The target is a DUF1149 family protein.

Target sequence: MDFEKQTPVTVQSFHYDLVDEGVAAKSEVNPGIRKLDVSGDDEHSEEEGSYYDVAVFFDVIPAPAEFEVSGAIHQIVQIKNYHGDGTDISNADWQLLSRPLVEYIETLTYEVTQVTFDKPVNLNFKAEF

Starting minibinder sequence: SLTFREVFARAAPYLETEEQRAALERYAETVDERLEPLENYKRFADFLREELGLSFEERPNVFMKIGQYFWPLFQ

Nothing here was measured: every structure and outcome is a computational prediction.

With Ala45Ser, the binder is expected to bind more tightly than the starting design. Position 45 lies in the binder's third helix, where both alanine and serine rest against target Glu28. A small hydroxyl group may suit this charged neighbor better than a bare methyl, although no new hydrogen bond appears to explain the gain. This mutant becomes the template, the design on which further substitutions are made.

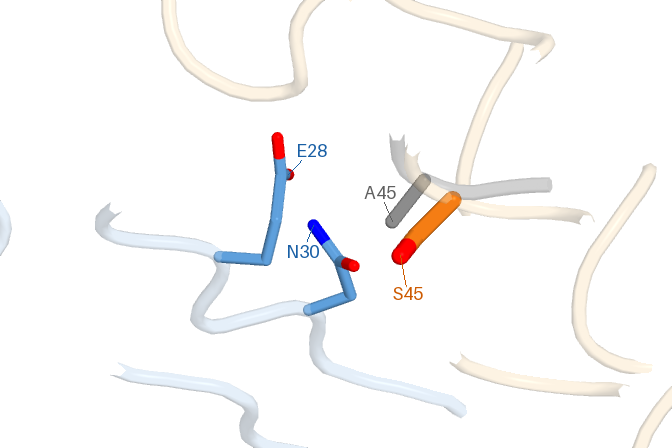
Ala45Ser beside target Glu28 and Asn30, with the old side chain in gray, the new one in orange and target residues in blue. In every panel, a dashed line is a polar contact in that particular model; the text counts only contacts that most of the models share.

Next come Leu38Glu, Ser45Ala and Asn61Gly together, and the prediction is much looser binding than the template's. In the template, Leu38 of helix 3 nestles against target His15, Ser70 and Gly71, while binder Asn61, in helix 4, has no steady partner. The mutant cannot be placed reliably on the target. Burying a charge at position 38 could be costly, but glycine can also loosen a helix and Ser45 is gone, so the blame cannot be assigned. The template stays.

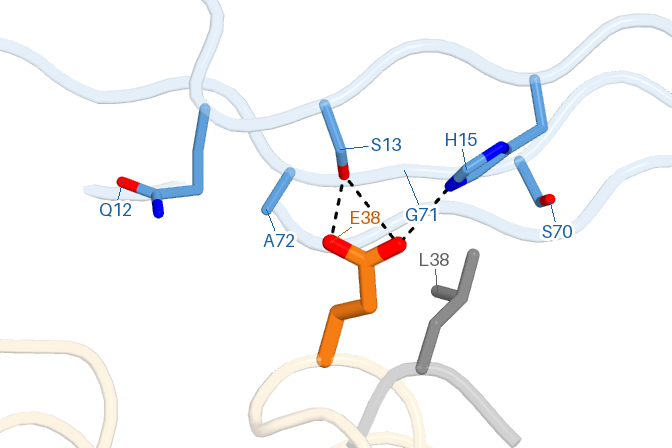
Leu38Glu with nearby target residues, including His15, Ser70 and Gly71.

The Lys42Arg mutant, built from the template, is predicted to be by far the weaker binder. From helix 3, Lys42 lies along target Asp59, forms a salt bridge with target Glu68 and hydrogen-bonds to target Ser70. With arginine, no dependable bound arrangement emerges. Positive charge alone therefore seems insufficient: the broad guanidinium group may not fit where lysine's compact amine does. Lysine is retained.

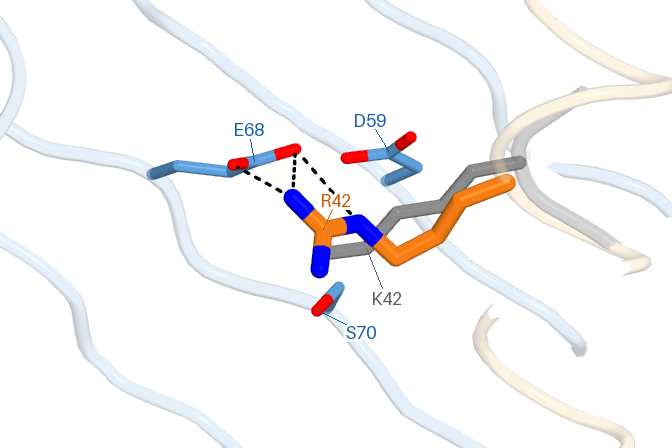
Lys42Arg beside target Asp59, Glu68 and Ser70.

The expected effect of Leu38Phe is that binding gets much weaker. Phenylalanine meets the same target residues as leucine: His15, Ser70 and Gly71. Nearby, binder Tyr41 loses touch with target Phe58, and binder Ser45 gains a hydrogen bond to target Asn30. These shifts suggest that the rigid ring nudges helix 3 out of its preferred seat, so keeping the same neighbors need not mean keeping the same fit. The mutant is set aside.

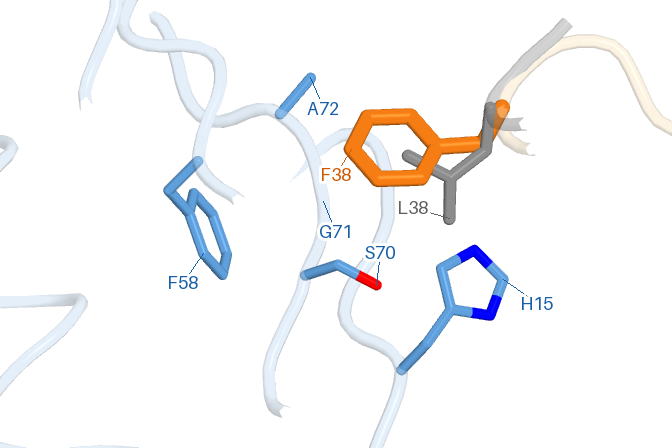
Leu38Phe among target His15, Phe58, Ser70, Gly71 and Ala72.

With Lys42His, Phe56Thr and Lys65Gln, the binder is expected to bind far less tightly. Besides the polar network at position 42, these substitutions disturb helix 4, where Phe56 leans on target Pro31 and Lys65 on target Thr87. The modelled complex is too uncertain to show new contacts. Histidine, short and mostly neutral, is a doubtful stand-in for lysine, but any of the three could contribute. None is kept.

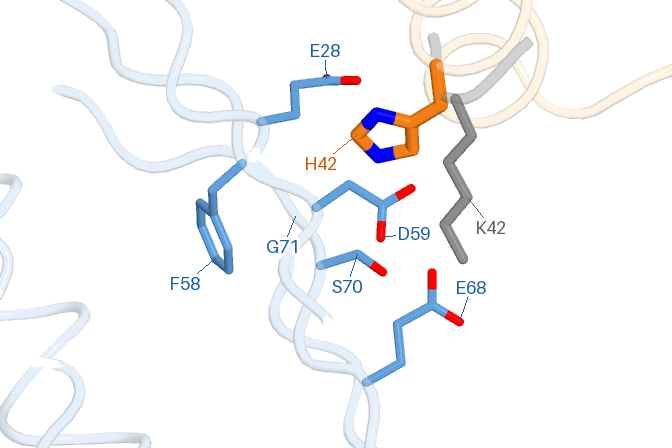
Lys42His with surrounding target residues, including Asp59, Glu68 and Ser70.

For Lys65Ser alone, the prediction is a much looser complex than the template forms. Binder Lys65 reaches target Thr87, whereas the serine mutant finds no convincing position on the target. Serine may be too short to span the gap, and it favors helices less, though this modest contact hardly explains so large a loss. The template keeps Lys65.

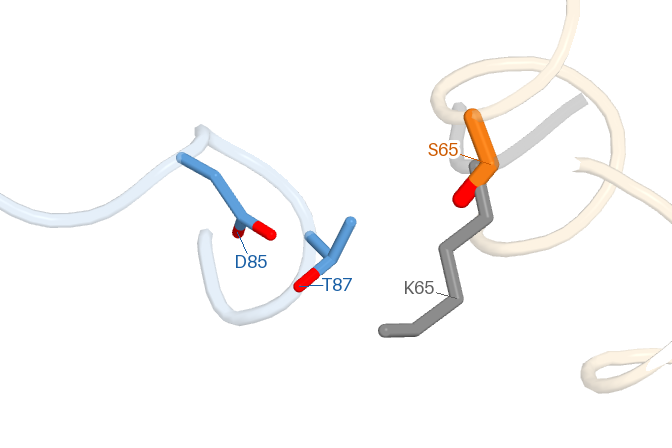
Lys65Ser near target Asp85 and Thr87.

Built from the template, the mutant carrying Arg49Met, Phe56Tyr and Lys65Phe is predicted to be the weaker binder. Met49, in helix 3, still touches target Glu28 but cannot reproduce arginine's salt bridge to it. Binder Phe65 gives up the contact with target Thr87. In return, binder Tyr56 reaches target Phe129 as well as Pro31, and binder Trp71 gains a hydrogen bond to target Asp53. The losses plausibly outweigh these gains, although the individual effects cannot be separated. The template is unchanged.

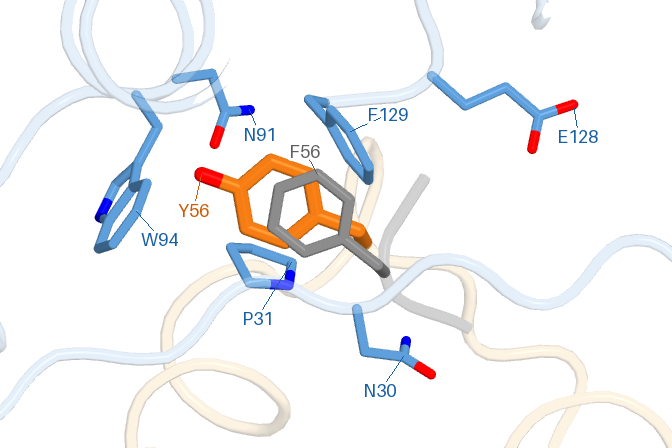
Phe56Tyr with neighboring target residues, including Pro31, Trp94 and Phe129.

The computed effect of Tyr41Asn is much weaker binding. Tyr41, in the binder's third helix, does two jobs: it fits against target Asn30, Phe57 and Phe58, and it hydrogen-bonds to Asn30 and the backbone of Phe57. The asparagine mutant has no well-defined binding mode. Asparagine can form hydrogen bonds too, but it probably lacks the reach and aromatic surface that this site rewards. Tyrosine stays.

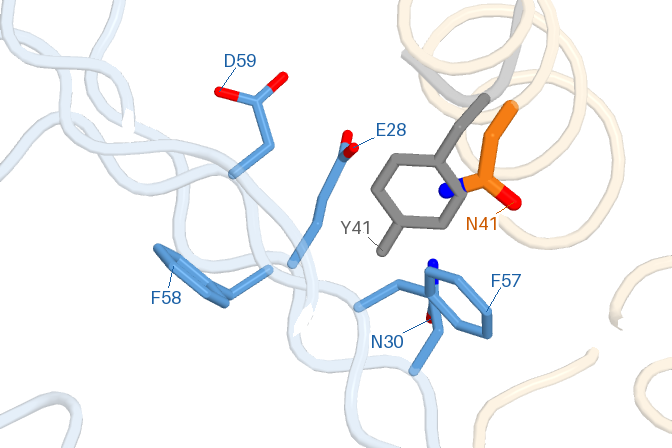
Tyr41Asn beside target Glu28, Asn30, Phe57, Phe58 and Asp59.

With Lys42Phe, the binder is expected to hold the target far less tightly. A phenyl ring can supply neither the salt bridge to target Glu68 nor the hydrogen bond to target Ser70, and the mutant's placement is unresolved. Covering an acidic patch with a hydrophobic group would presumably strip water from its charges without offering them a partner. The substitution is dropped.

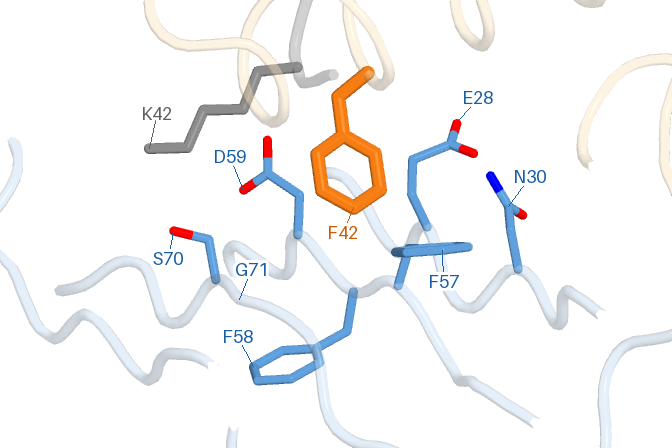
Lys42Phe with nearby target residues, including Phe57, Asp59 and Ser70.

Glu33Asp, Lys42Ile and Asn61Gly arrive together, with a prediction of much looser binding. Neither Glu33, in a binder loop, nor binder Asn61 steadily touches the target in the template, and the mutant yields no trustworthy complex. Losing Lys42 is the simplest explanation, given the single substitutions there, though glycine in helix 4 might add to the cost. All three are discarded.

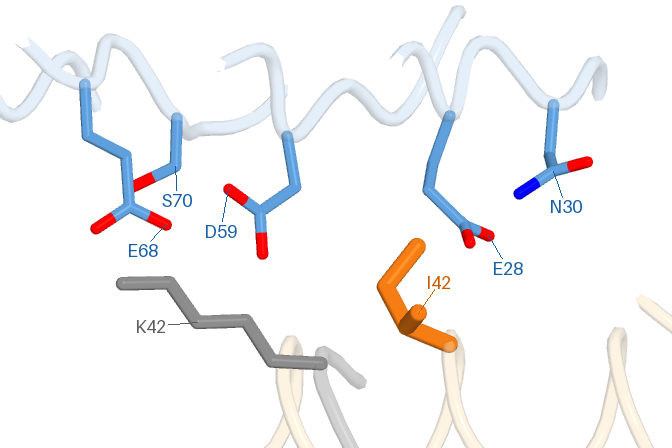
Lys42Ile beside target Glu28, Asn30, Asp59, Glu68 and Ser70.

The Leu38Met mutant is modelled as a weaker binder than its template. Methionine preserves the contacts with target His15, Ser70 and Gly71. However, binder Tyr41 parts from target Phe58, and binder Ser45 trades its contact with target Glu28 for a hydrogen bond to target Asn30. The pattern resembles that of Leu38Phe with a smaller penalty, perhaps because a flexible chain adapts better than a ring while still missing leucine's branched shape. Leucine remains.

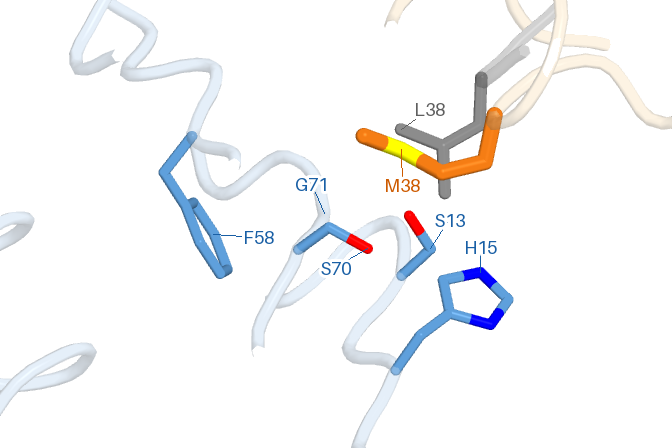
Leu38Met among target Ser13, His15, Phe58, Ser70 and Gly71.

The predicted effect of Ala12Val, Ala22Glu and Phe70Leu is that binding gets much stronger. In helix 4 of the template, Phe70 has no steady target contact, whereas Leu70 settles against target Phe57. Positions 12 and 22, in binder helices 1 and 2, make no lasting contact before or after.

Elsewhere, binder Lys65 gains a salt bridge to target Asp85, binder Gln68 meets target Thr87, and binder Trp71 exchanges target Arg34 for target Gln12. Binder Asp46 no longer lies close to the like charge of target Glu28, although binder Tyr41 loses target Phe58. Leucine may let helix 4 seat better, but the other substitutions could act through the binder's fold, so none earns the credit alone. All three join Ser45 in the new template.

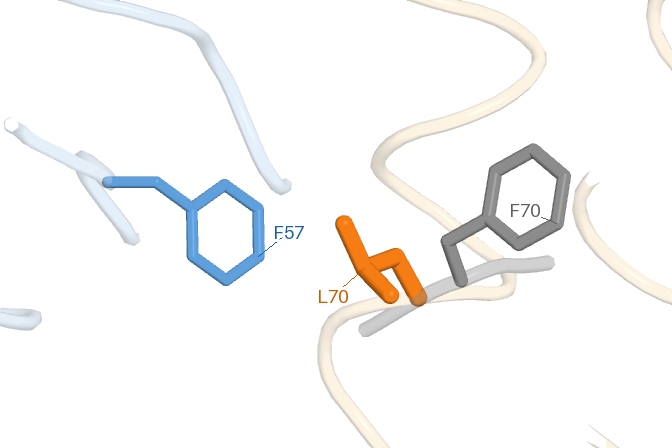
Phe70Leu next to target Phe57.

With Lys42Glu, Phe56Ser and Phe74Ala, the binder is expected to bind much less tightly than this new template. There, binder Phe56 contacts target Pro31 and Trp94, and Phe74, also in helix 4, covers target Gln12, Phe57 and Ala72. No credible docking is found for the mutant. It removes two aromatic surfaces and puts a negative charge at the position facing target Asp59 and Glu68, and either kind of change could be damaging. The template stands.

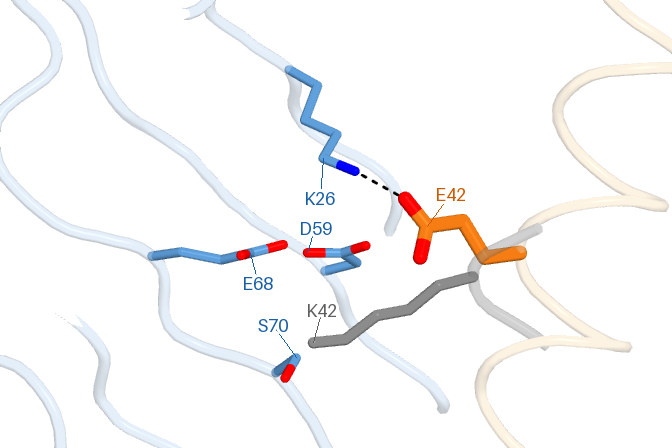
Lys42Glu beside target Lys26, Asp59, Glu68 and Ser70.

For Lys65Leu, Leu70Phe and Trp71Leu, all in helix 4, the prediction is far looser binding. Binder Trp71 spreads across target Gln12, Asp53, Ala55, Phe57, Ala72 and His74, and hydrogen-bonds to Asp53. Leucine there reaches only target Asp53, Ala55 and Phe57, with no hydrogen bond. Binder Leu65 loses the salt bridge to target Asp85 and only grazes target Thr87, while binder Phe70 still meets target Phe57.

Binder Gln68 picks up target Arg34, but binder Tyr41, Ser45 and Phe63 lose packing against target Asn30, Glu28 and Pro31, respectively. Removing the broad indole ring is a plausible cause, though it is not tested alone. Nothing is carried forward.

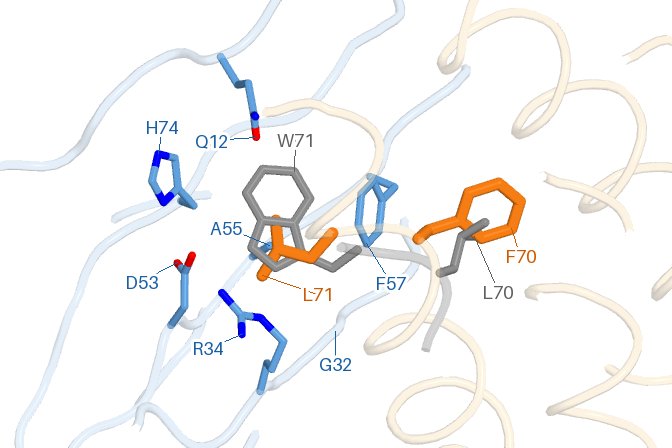
Trp71Leu and Leu70Phe with target residues including Gln12, Asp53, Ala55, Phe57 and His74.

The Leu38Ser mutant, made from the same template, is computed to be much the weaker binder. Where leucine fills the space against target His15, Ser70 and Gly71, serine offers little nonpolar surface, and the binder's position becomes uncertain. Taken with phenylalanine and methionine, this suggests that the site needs both sufficient bulk and a particular shape. Serine is not adopted.

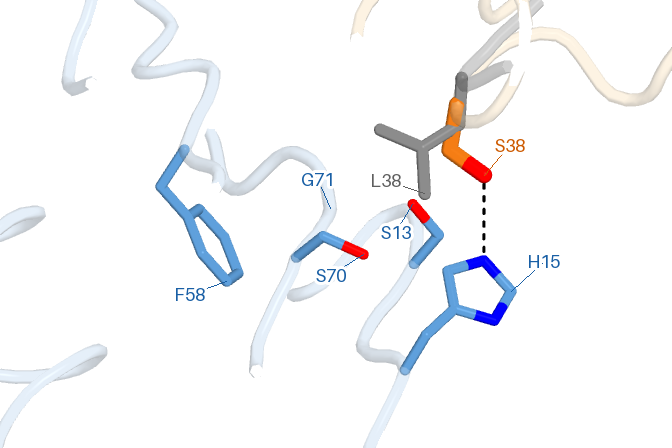
Leu38Ser among target Ser13, His15, Phe58, Ser70 and Gly71.

The expected effect of Leu38Glu on its own is much weaker binding. Leucine's fit against target His15, Ser70 and Gly71 gives way to a complex too poorly defined to interpret. A carboxylate is probably costly to shield from water at this spot. This substitution alone could account for the earlier loss when it came with Ser45Ala and Asn61Gly, though that does not show those two to be harmless. The template keeps Leu38.

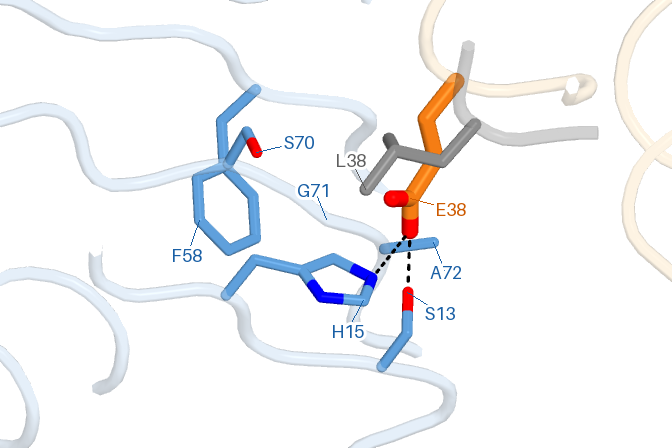
Leu38Glu beside target Ser13, His15, Phe58, Ser70, Gly71 and Ala72.

With Pro60Ser, the binder is expected to bind more tightly. In helix 4, Pro60 only brushes target Asn91, and serine makes similarly light contact with target Asn30, Pro31, Asn91 and Trp94. Binder Tyr41 regains target Phe58, and binder Arg49 moves against target Lys26 despite their like charges. Meanwhile, binder Phe56 leaves target Pro31 and Trp94, and binder Lys65 loses its salt bridge to target Asp85. These mixed changes do not clearly explain the gain; removing proline's backbone constraint may let the helix adjust. Ser60 is kept.

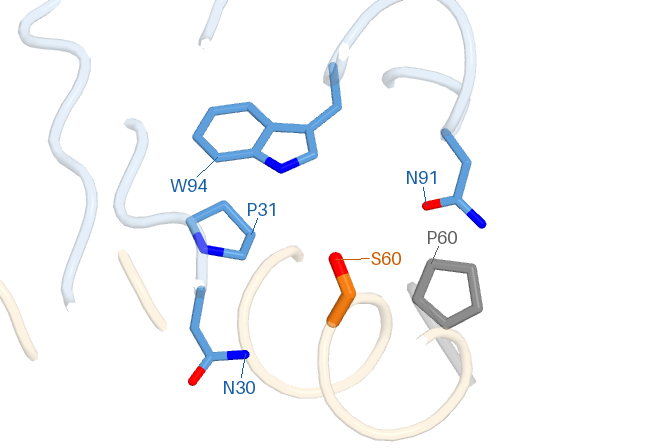
Pro60Ser near target Asn30, Pro31, Asn91 and Trp94.

The best design overall carries Ala12Val, Ala22Glu, Ala45Ser, Pro60Ser and Phe70Leu. It is predicted to bind much more tightly than the starting design, and its interface is modelled with confidence.

Final sequence: SLTFREVFARAVPYLETEEQREALERYAETVDERLEPLENYKRFSDFLREELGLSFEERSNVFMKIGQYLWPLFQ

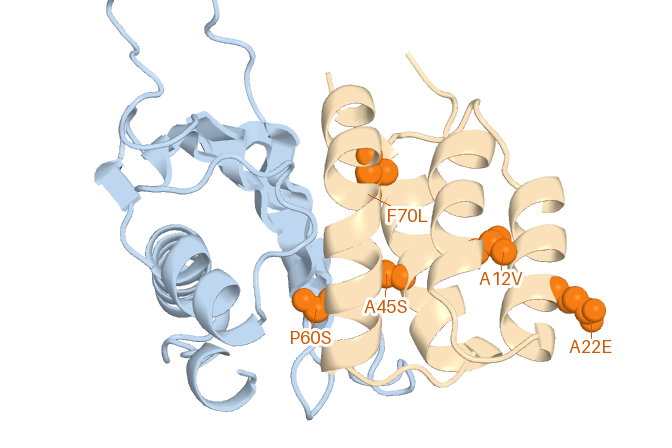
The whole final complex, with the target in pale blue, the binder in pale orange and the side chains that differ from the start as orange spheres.

The predictions favor a binder that engages this target through helices 3 and 4. Helix 3 has the best-supported preferences: a branched, nonpolar leucine at 38 against target His15, Ser70 and Gly71; a tyrosine at 41 for packing and hydrogen bonds around target Asn30 and Phe57; and a lysine at 42 for target Asp59, Glu68 and Ser70. Beside target Glu28, serine is preferred to alanine at binder position 45, and arginine at 49 supplies a salt bridge.

In helix 4, the predictions favor serine over proline at 60, and lysine at 65, which ends up hydrogen-bonded to the backbone of target Thr87. They also favor binder Leu70, Trp71 and Phe74 as a hydrophobic cluster around target Phe57, with binder Phe56 against target Phe129, although these positions are changed only in combination.

The predictions argue against replacing binder Lys42, even with arginine, against making position 38 aromatic, unbranched, small or charged, and against shortening binder Tyr41 or Lys65. More tentatively, they warn against stripping the aromatic side chains from binder positions 56, 71 and 74.